The target is a SEL1-like repeat protein from Helicobacter pylori, possibly just one domain of it, and the binder is a nanobody.

Target sequence: MNGDRVKQDSKKAVALFEKACKLGYKEVCEMVTYKGLCELGHKEACEIFSLEVLCRLSDLKACAMSYDKKKP

Starting nanobody: QVQLQESGGGLVQAGGSLRLSCAASGTISNILFTGWYRQAPGKEREFVATITSGGTIHYADSVKGRFTISRDNAKNTVYLQMNSLKPEDTAVYYCAVNKLQRGSSSLFTNYWGQGTQVTVSS

Computed backbone of the complex, before any changes:
């Protein structure tokens, strides 16, 4: 996927994830929570959110990176 | 609307401990996380600790091992146990709640308490 297509797909996916979270799909709300944490200054949460979006678009490297950053 | 009341701040000697409380009231459904933030004079507000609705906890590196965040769901209260306090922990501590907005174009609304002063003397 070229970079412009990945950006478009990510924006569309984020909108869908936010909608799903508002509809009560709790699994999706976990990743959406990282967006809120980022907004309030948790800088690593910004990276985790971006990686989680890519992971849900089937980027397996992003899944591994997100897992490593979420470890205690 | 969510109202937050912090308590437990005060003056303490270095090495001492304090426990902060953040009691939430009002419409408390759809909270995604609650957290503690602090602001020292002349500095930007910084992240200290958060707990998500699912129970996941994060700490700023500067407080790991010394501070513990916890939640009592029956009392709608989040705590920050602060041990081994240092003069650099001196700040106004704010509680914040991030709430998911279902009926708005905005995704979140953030609610803040008025803050509680923590002063650590050397």
């Amino acid at each position: 996927m070229n970079g412009d297509r990945v950006k478009q797909d990510s924006k569309k996916a984020v909108a869908l994830f936010e909608k799903a979270c508002k509809l009560g799909y709790k699994e999706v709300c976990e990743m959406v929570t990282y967006k809120g944490l980022c907004e309030l200054g948790h800088k690593e949460a910004c990276e985790i959110f971006s990686l989680e979006v890519l992971c849900r678009l089937s980027d397996l490297k992003a899944c591994a990176m997100s897992y490593d950053k979420k470890k205690p | 609307q969510v109202q937050l009341q912090e308590s437990g701040g005060g003056l303490v000697q270095a090495g001492g401990s304090l426990r902060l409380s953040c009691a939430a009231s009002g419409t408390i459904s759809n909270i995604l996380f609650t957290g503690w933030y602090r602001q020292a004079p002349g500095k930007e507000r910084e992240f200290v600790a958060t707990i998500t609705s699912g129970g996941t906890i994060h700490y700023a590196d500067s407080v790991k091992g010394r501070f513990t965040i916890s939640r009592d769901n029956a009392k709608n209260t989040v705590y920050l146990q602060m041990n081994s306090l240092k003069p650099e922990d001196t700040a106004v501590y704010y509680c914040a709640v991030n709430k998911l907005q279902r009926g708005s174009s905005s995704l979140f609304t953030n609610y803040w308490g008025q803050g509680t002063q923590v002063t650590v003397s050397s």

Residues are numbered sequentially along each chain, not by an antibody scheme. Every structure and outcome here is computed, and none is measured.

The starting design sits on a mostly helical surface. Its CDR1 and CDR2 cover the target's T33, Y34, G36 and L37, while CDR3 runs from the target's E18 and K22 across to E39. Framework residues join in at the target's L40 and H42. Each trial edits the best design so far, called the parent.

Trial 1. What does T52->S/H58->N do to CDR2? The binder's T52 rests on the target's T33, and its H58 on the target's Y34 and H42.

Result: Predicted affinity is far lower, and no reliable pose emerges. Losing a methyl group and a ring probably leaves less surface for packing, though either edit could be responsible.

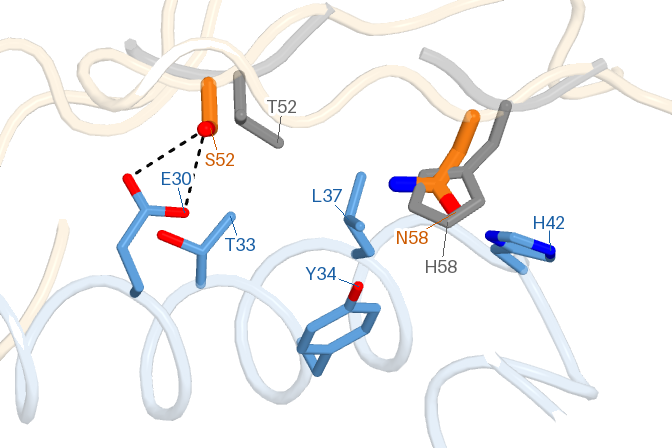
T52->S and H58->N near the target's T33, Y34 and H42, with old side chains gray, new ones orange and target residues blue. Here and below, any dashes link polar atoms that lie close in one sampled model; a bond that most other predictions lack is treated as absent in the text.

Trial 2. How does CDR3 take S104->G/T109->Y? The binder's S104 hydrogen-bonds through its backbone to the target's K22, while T109 has no lasting contact.

Result: The calculation disfavors the pair. G104 keeps the bond and Y109 finds no steady partner, so the contacts leave the loss unexplained.

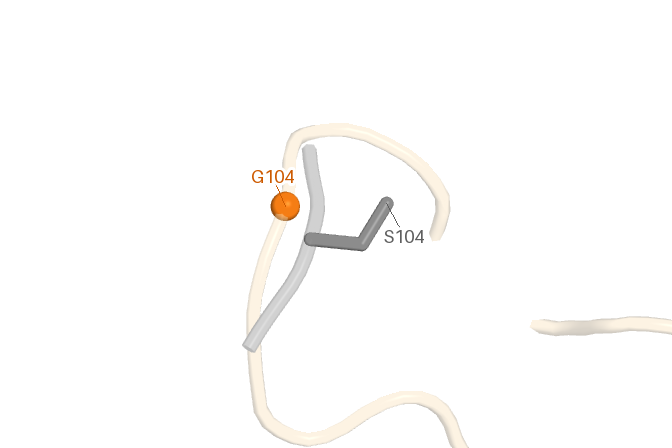
S104->G, with no target residue near enough to draw.

Trial 3. What happens with N110->F? This CDR3 asparagine lies against the target's L40.

Result: A large predicted loss, with no dependable pose. Phenylalanine often pairs well with leucine, but the binder's F33, Y37 and W112 already surround L40, and there may be no room for another ring.

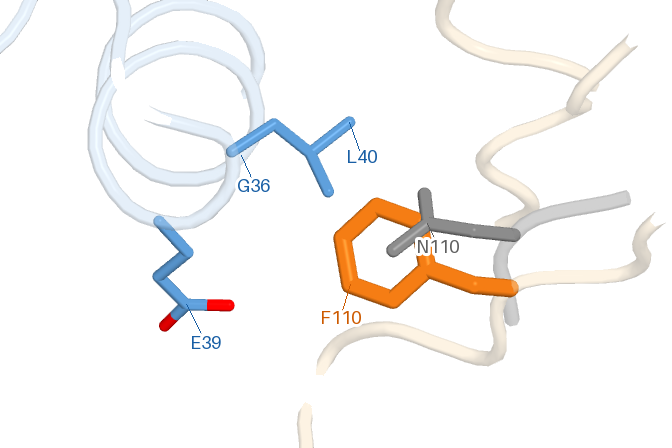
N110->F beside the target's G36, E39 and L40.

Trial 4. Does L32->I matter in CDR1? The binder's leucine touches the target's T33.

Result: It is expected to hurt badly, and the binder is no longer placed with confidence. Isoleucine is the same size but branches nearer the backbone, which may spoil the fit or the loop's shape.

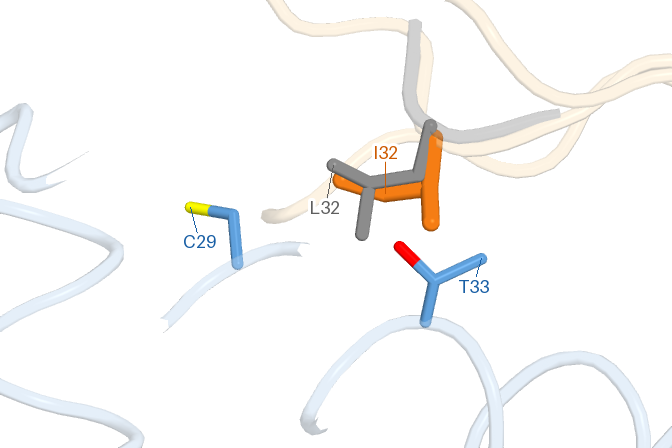
L32->I, overlaid on the parent's pose, near the target's C29 and T33.

Trial 5. What about R102->N? This CDR3 arginine hydrogen-bonds to the backbone of the target's K22.

Result: The modelled interface deteriorates. N102 has no steady contact, the binder's S104 and S106 lose their bonds to K22, and its L107 leaves the target's V32. Arginine's long reach seems to hold the whole loop in place.

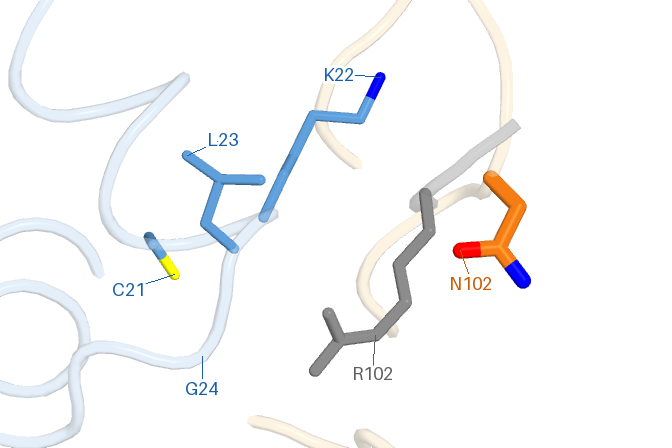
R102->N beside the target's C21, K22, L23 and G24.

Trial 6. How does L100->F/S106->T fare? The binder's L100 sits on the target's C21 and K22, and the backbone of S106 bonds to K22.

Result: The calculation strongly disfavors it. Both positions keep their partners, but their neighbors shift. The binder's F108 trades the target's K35 for E18 and C21, L107 loses the target's E18 and V32, and L32 picks up the target's C29. The added bulk may push CDR3 out of position.

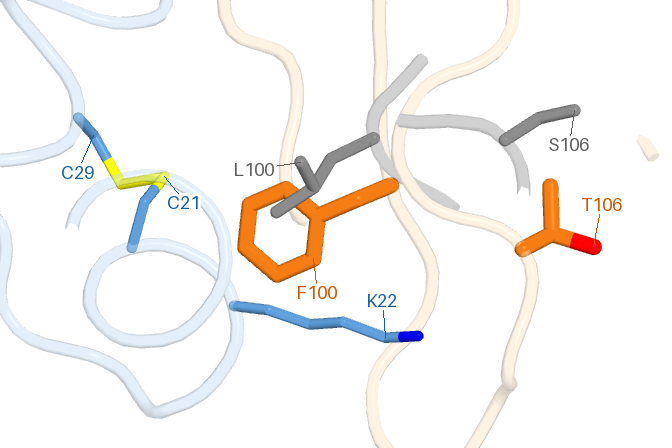
L100->F and S106->T with the target's C21, K22 and C29.

Trial 7. What follows from Q101->R? The binder's glutamine only grazes the target's K22.

Result: Predicted affinity is lower. Arginine makes the same marginal contact, so packing offers no explanation. A positive charge near the lysine may be unwelcome.

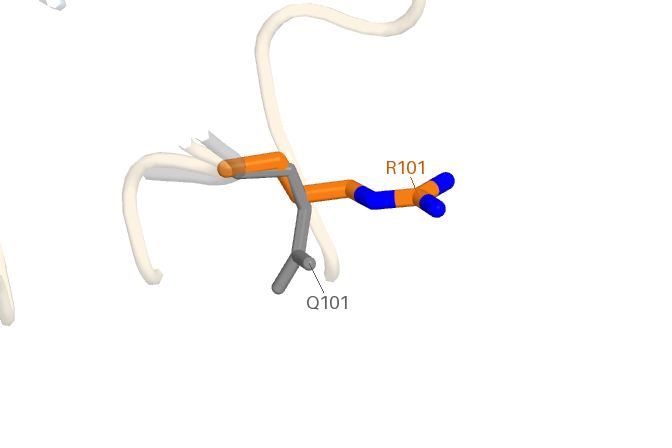
Q101->R, with no target residue close enough to show.

Trial 8. What does S104->G/F108->W bring? The binder's S104 has its backbone bond to the target's K22, and F108 lies across the target's V32, K35, G36 and E39.

Result: The modelled interface improves, and this design becomes the parent. G104 keeps its bond. W108 covers the same patch and hydrogen-bonds to E39, although the binder's L107 slips off V32. Tryptophan's broader ring and NH donor plausibly suit this spot, but neither edit is tested alone.

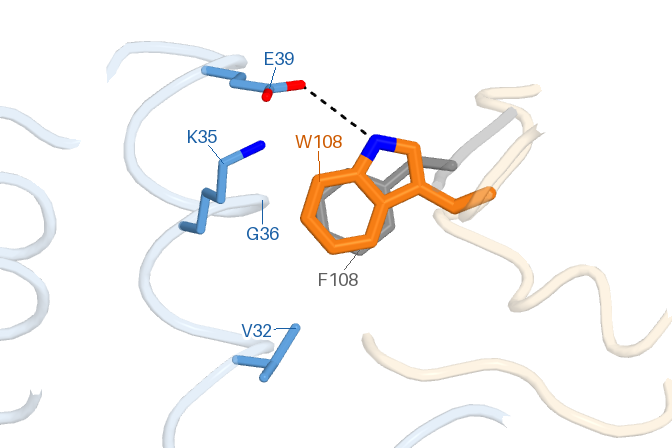
F108->W against the target's V32, K35, G36 and E39.

Trial 9. What is the effect of R102->D/N110->L? The binder's R102 bonds to the target's K22 backbone, and N110 touches the target's L40.

Result: Predicted affinity falls sharply, and the pose is uncertain. Aspartate lacks arginine's reach and hydrogen-bond donors, while leucine removes a polar amide. Both positions also fare poorly when edited singly, so both may contribute.

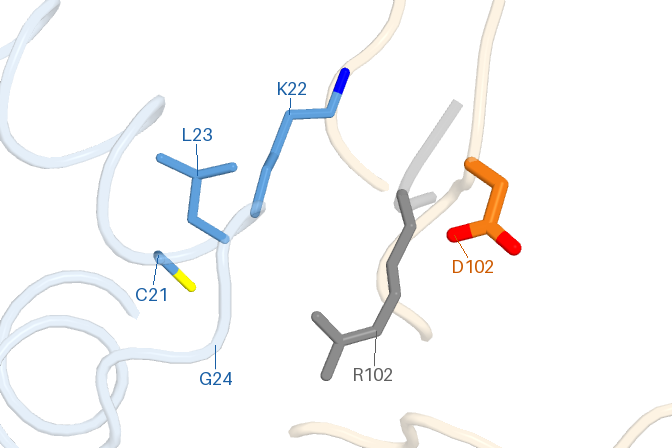
R102->D, overlaid on the parent's pose, near the target's C21, K22, L23 and G24.

Trial 10. How about S105->Y? This CDR3 serine just brushes the target's K22.

Result: The modelled interface deteriorates greatly. Tyrosine engages the target no more than serine does, so the contacts do not explain it. The ring may disturb the loop's shape.

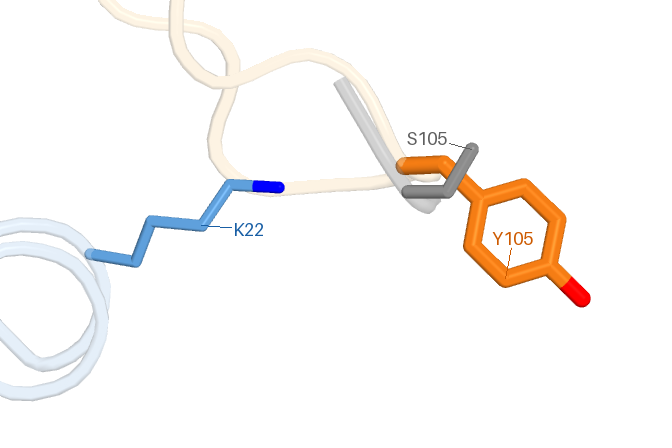
S105->Y near the target's K22.

Trial 11. What does S106->E change? The binder's serine bonds to the target's K22 through its backbone.

Result: A predicted gain, and the edit is carried forward. E106 makes the same bond and no new contact. A negative charge may complement the lysine from a distance, but no salt bridge appears.

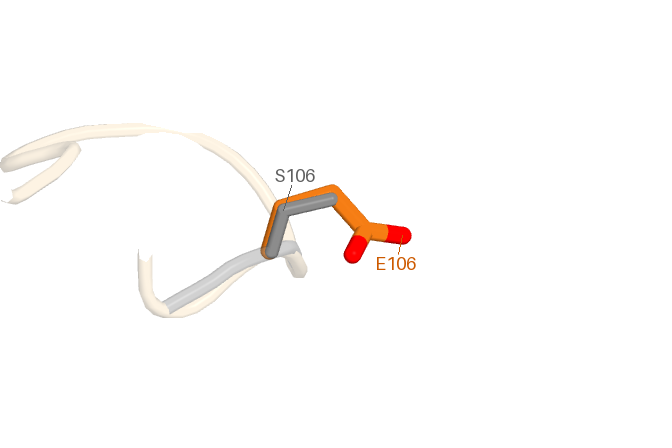
S106->E, with no target residue within drawing range.

Trial 12. What happens with G103->R? The binder's glycine makes only glancing contact with the target's K22.

Result: The edit is strongly disfavored by the calculation, which finds no convincing pose. The loop may need glycine's backbone freedom here, and extra positive charge near K22 could add to the cost.

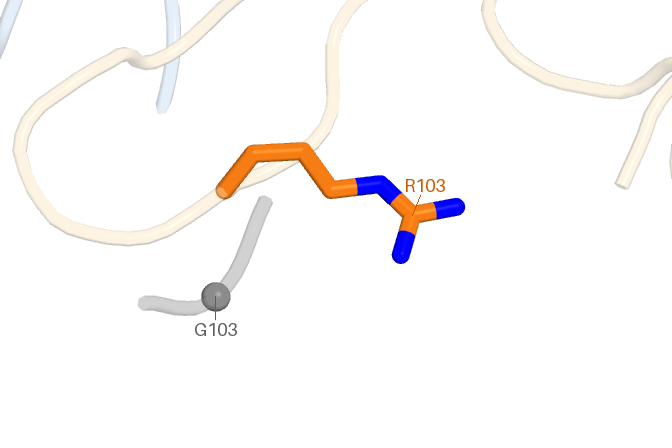
G103->R, overlaid on the parent's pose, with no target residue near enough to draw.

Trial 13. Does T34->S make a difference? This CDR1 threonine has no consistent contact with the target.

Result: It is expected to help, and it joins the parent. S34 has no steady contact either, but the binder's L32 gains packing against the target's V32 and T33, and L107 returns to V32. Removing a methyl group may let the neighboring loops settle closer.

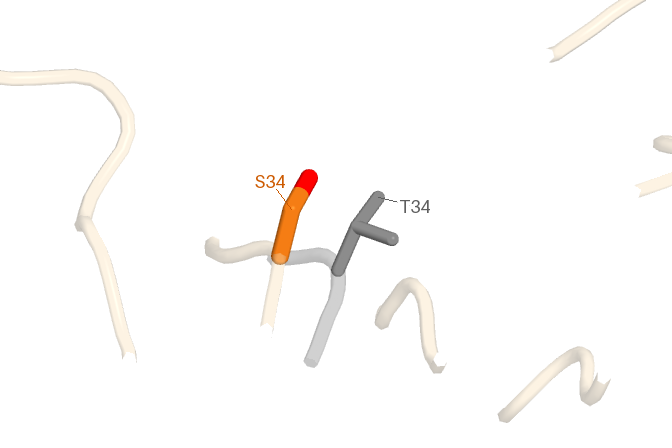
T34->S, with no target residue close enough to show.

Trial 14. How does L32->I/R102->L play out? The binder's L32 now rests on the target's V32 and T33, and R102 still bonds to the K22 backbone.

Result: A large predicted loss, with no trustworthy pose. The isoleucine edit is already costly alone in trial 4, and a leucine side chain cannot make arginine's hydrogen bond.

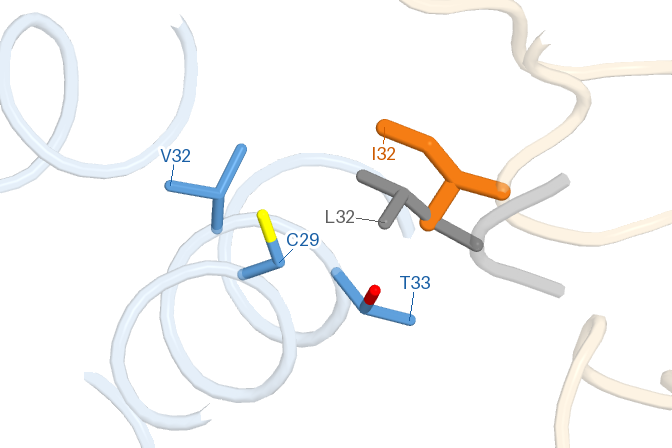
L32->I beside the target's C29, V32 and T33.

Trial 15. What does R102->G do? It removes the binder side chain that bonds to the target's K22 backbone.

Result: Predicted affinity is much lower, and the binder's placement is unresolved. Glycine probably both gives up the anchor and loosens the loop.

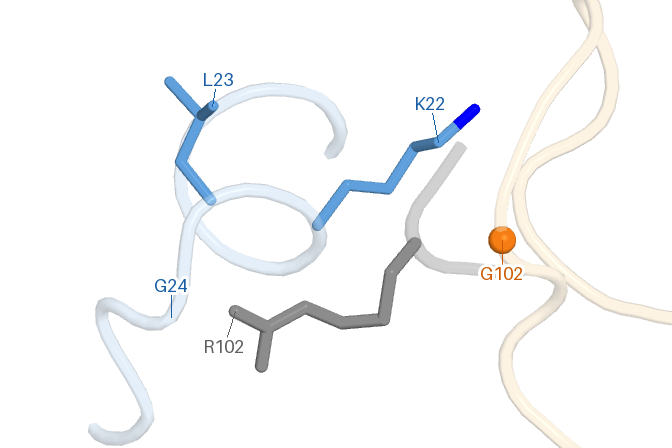
R102->G, overlaid on the parent's pose, near the target's K22, L23 and G24.

Trial 16. What comes of H58->Q? In the parent, the binder's histidine touches the target's Y34 and H42 and also hydrogen-bonds to Y34.

Result: The edit is expected to hurt a great deal. Q58 contacts and hydrogen-bonds to H42 but abandons Y34, and the binder's L32 loses the target's V32. An amide apparently cannot replace a ring that engages both aromatic partners.

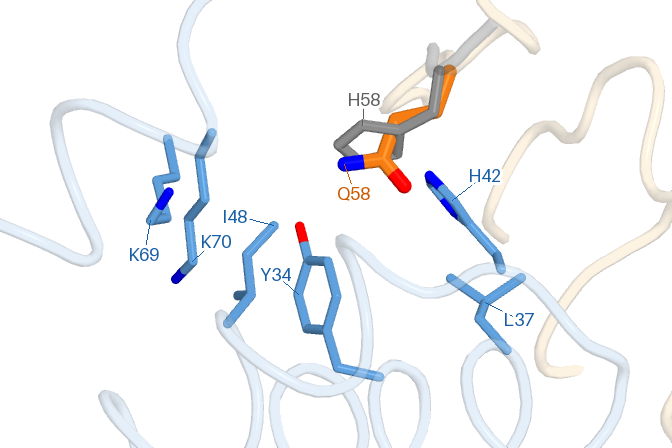
H58->Q with the target's Y34, L37 and H42.

The best design is the one from trial 13, carrying T34->S/S104->G/S106->E/F108->W. Its predicted affinity is far higher than that of the starting design, and its interface is modelled with confidence.

Final nanobody: QVQLQESGGGLVQAGGSLRLSCAASGTISNILFSGWYRQAPGKEREFVATITSGGTIHYADSVKGRFTISRDNAKNTVYLQMNSLKPEDTAVYYCAVNKLQRGGSELWTNYWGQGTQVTVSS

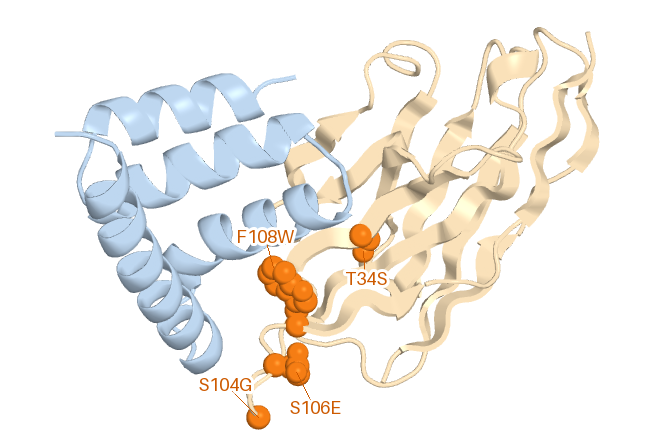
The final complex, with the target pale blue, the binder pale orange and the changed side chains as orange spheres.

So what does this target want? The predictions favor a CDR3 fastened around the target's K22, with arginine at binder position 102 and backbone hydrogen bonds from 104 and 106. Glutamate suits 106, and small residues are preferred at 103 and 105. Leucines at 100 and 107 supply the packing alongside. The best design puts tryptophan at 108, over the target's V32, K35, G36 and E39, though that edit comes paired with glycine at 104 and its bond to E39 is absent from the final model.

Elsewhere, the predictions favor leucine at binder position 32 against the target's V32 and T33, serine nearby at 34, and histidine at 58 against the target's Y34 and H42. Asparagine is preferred at 110, where it joins the binder's untested F33, Y37 and W112 around the target's L40. They argue against replacing R102, adding arginine at 101 or 103, putting isoleucine at 32, swapping H58 for an amide, or placing large rings at 105 or 110.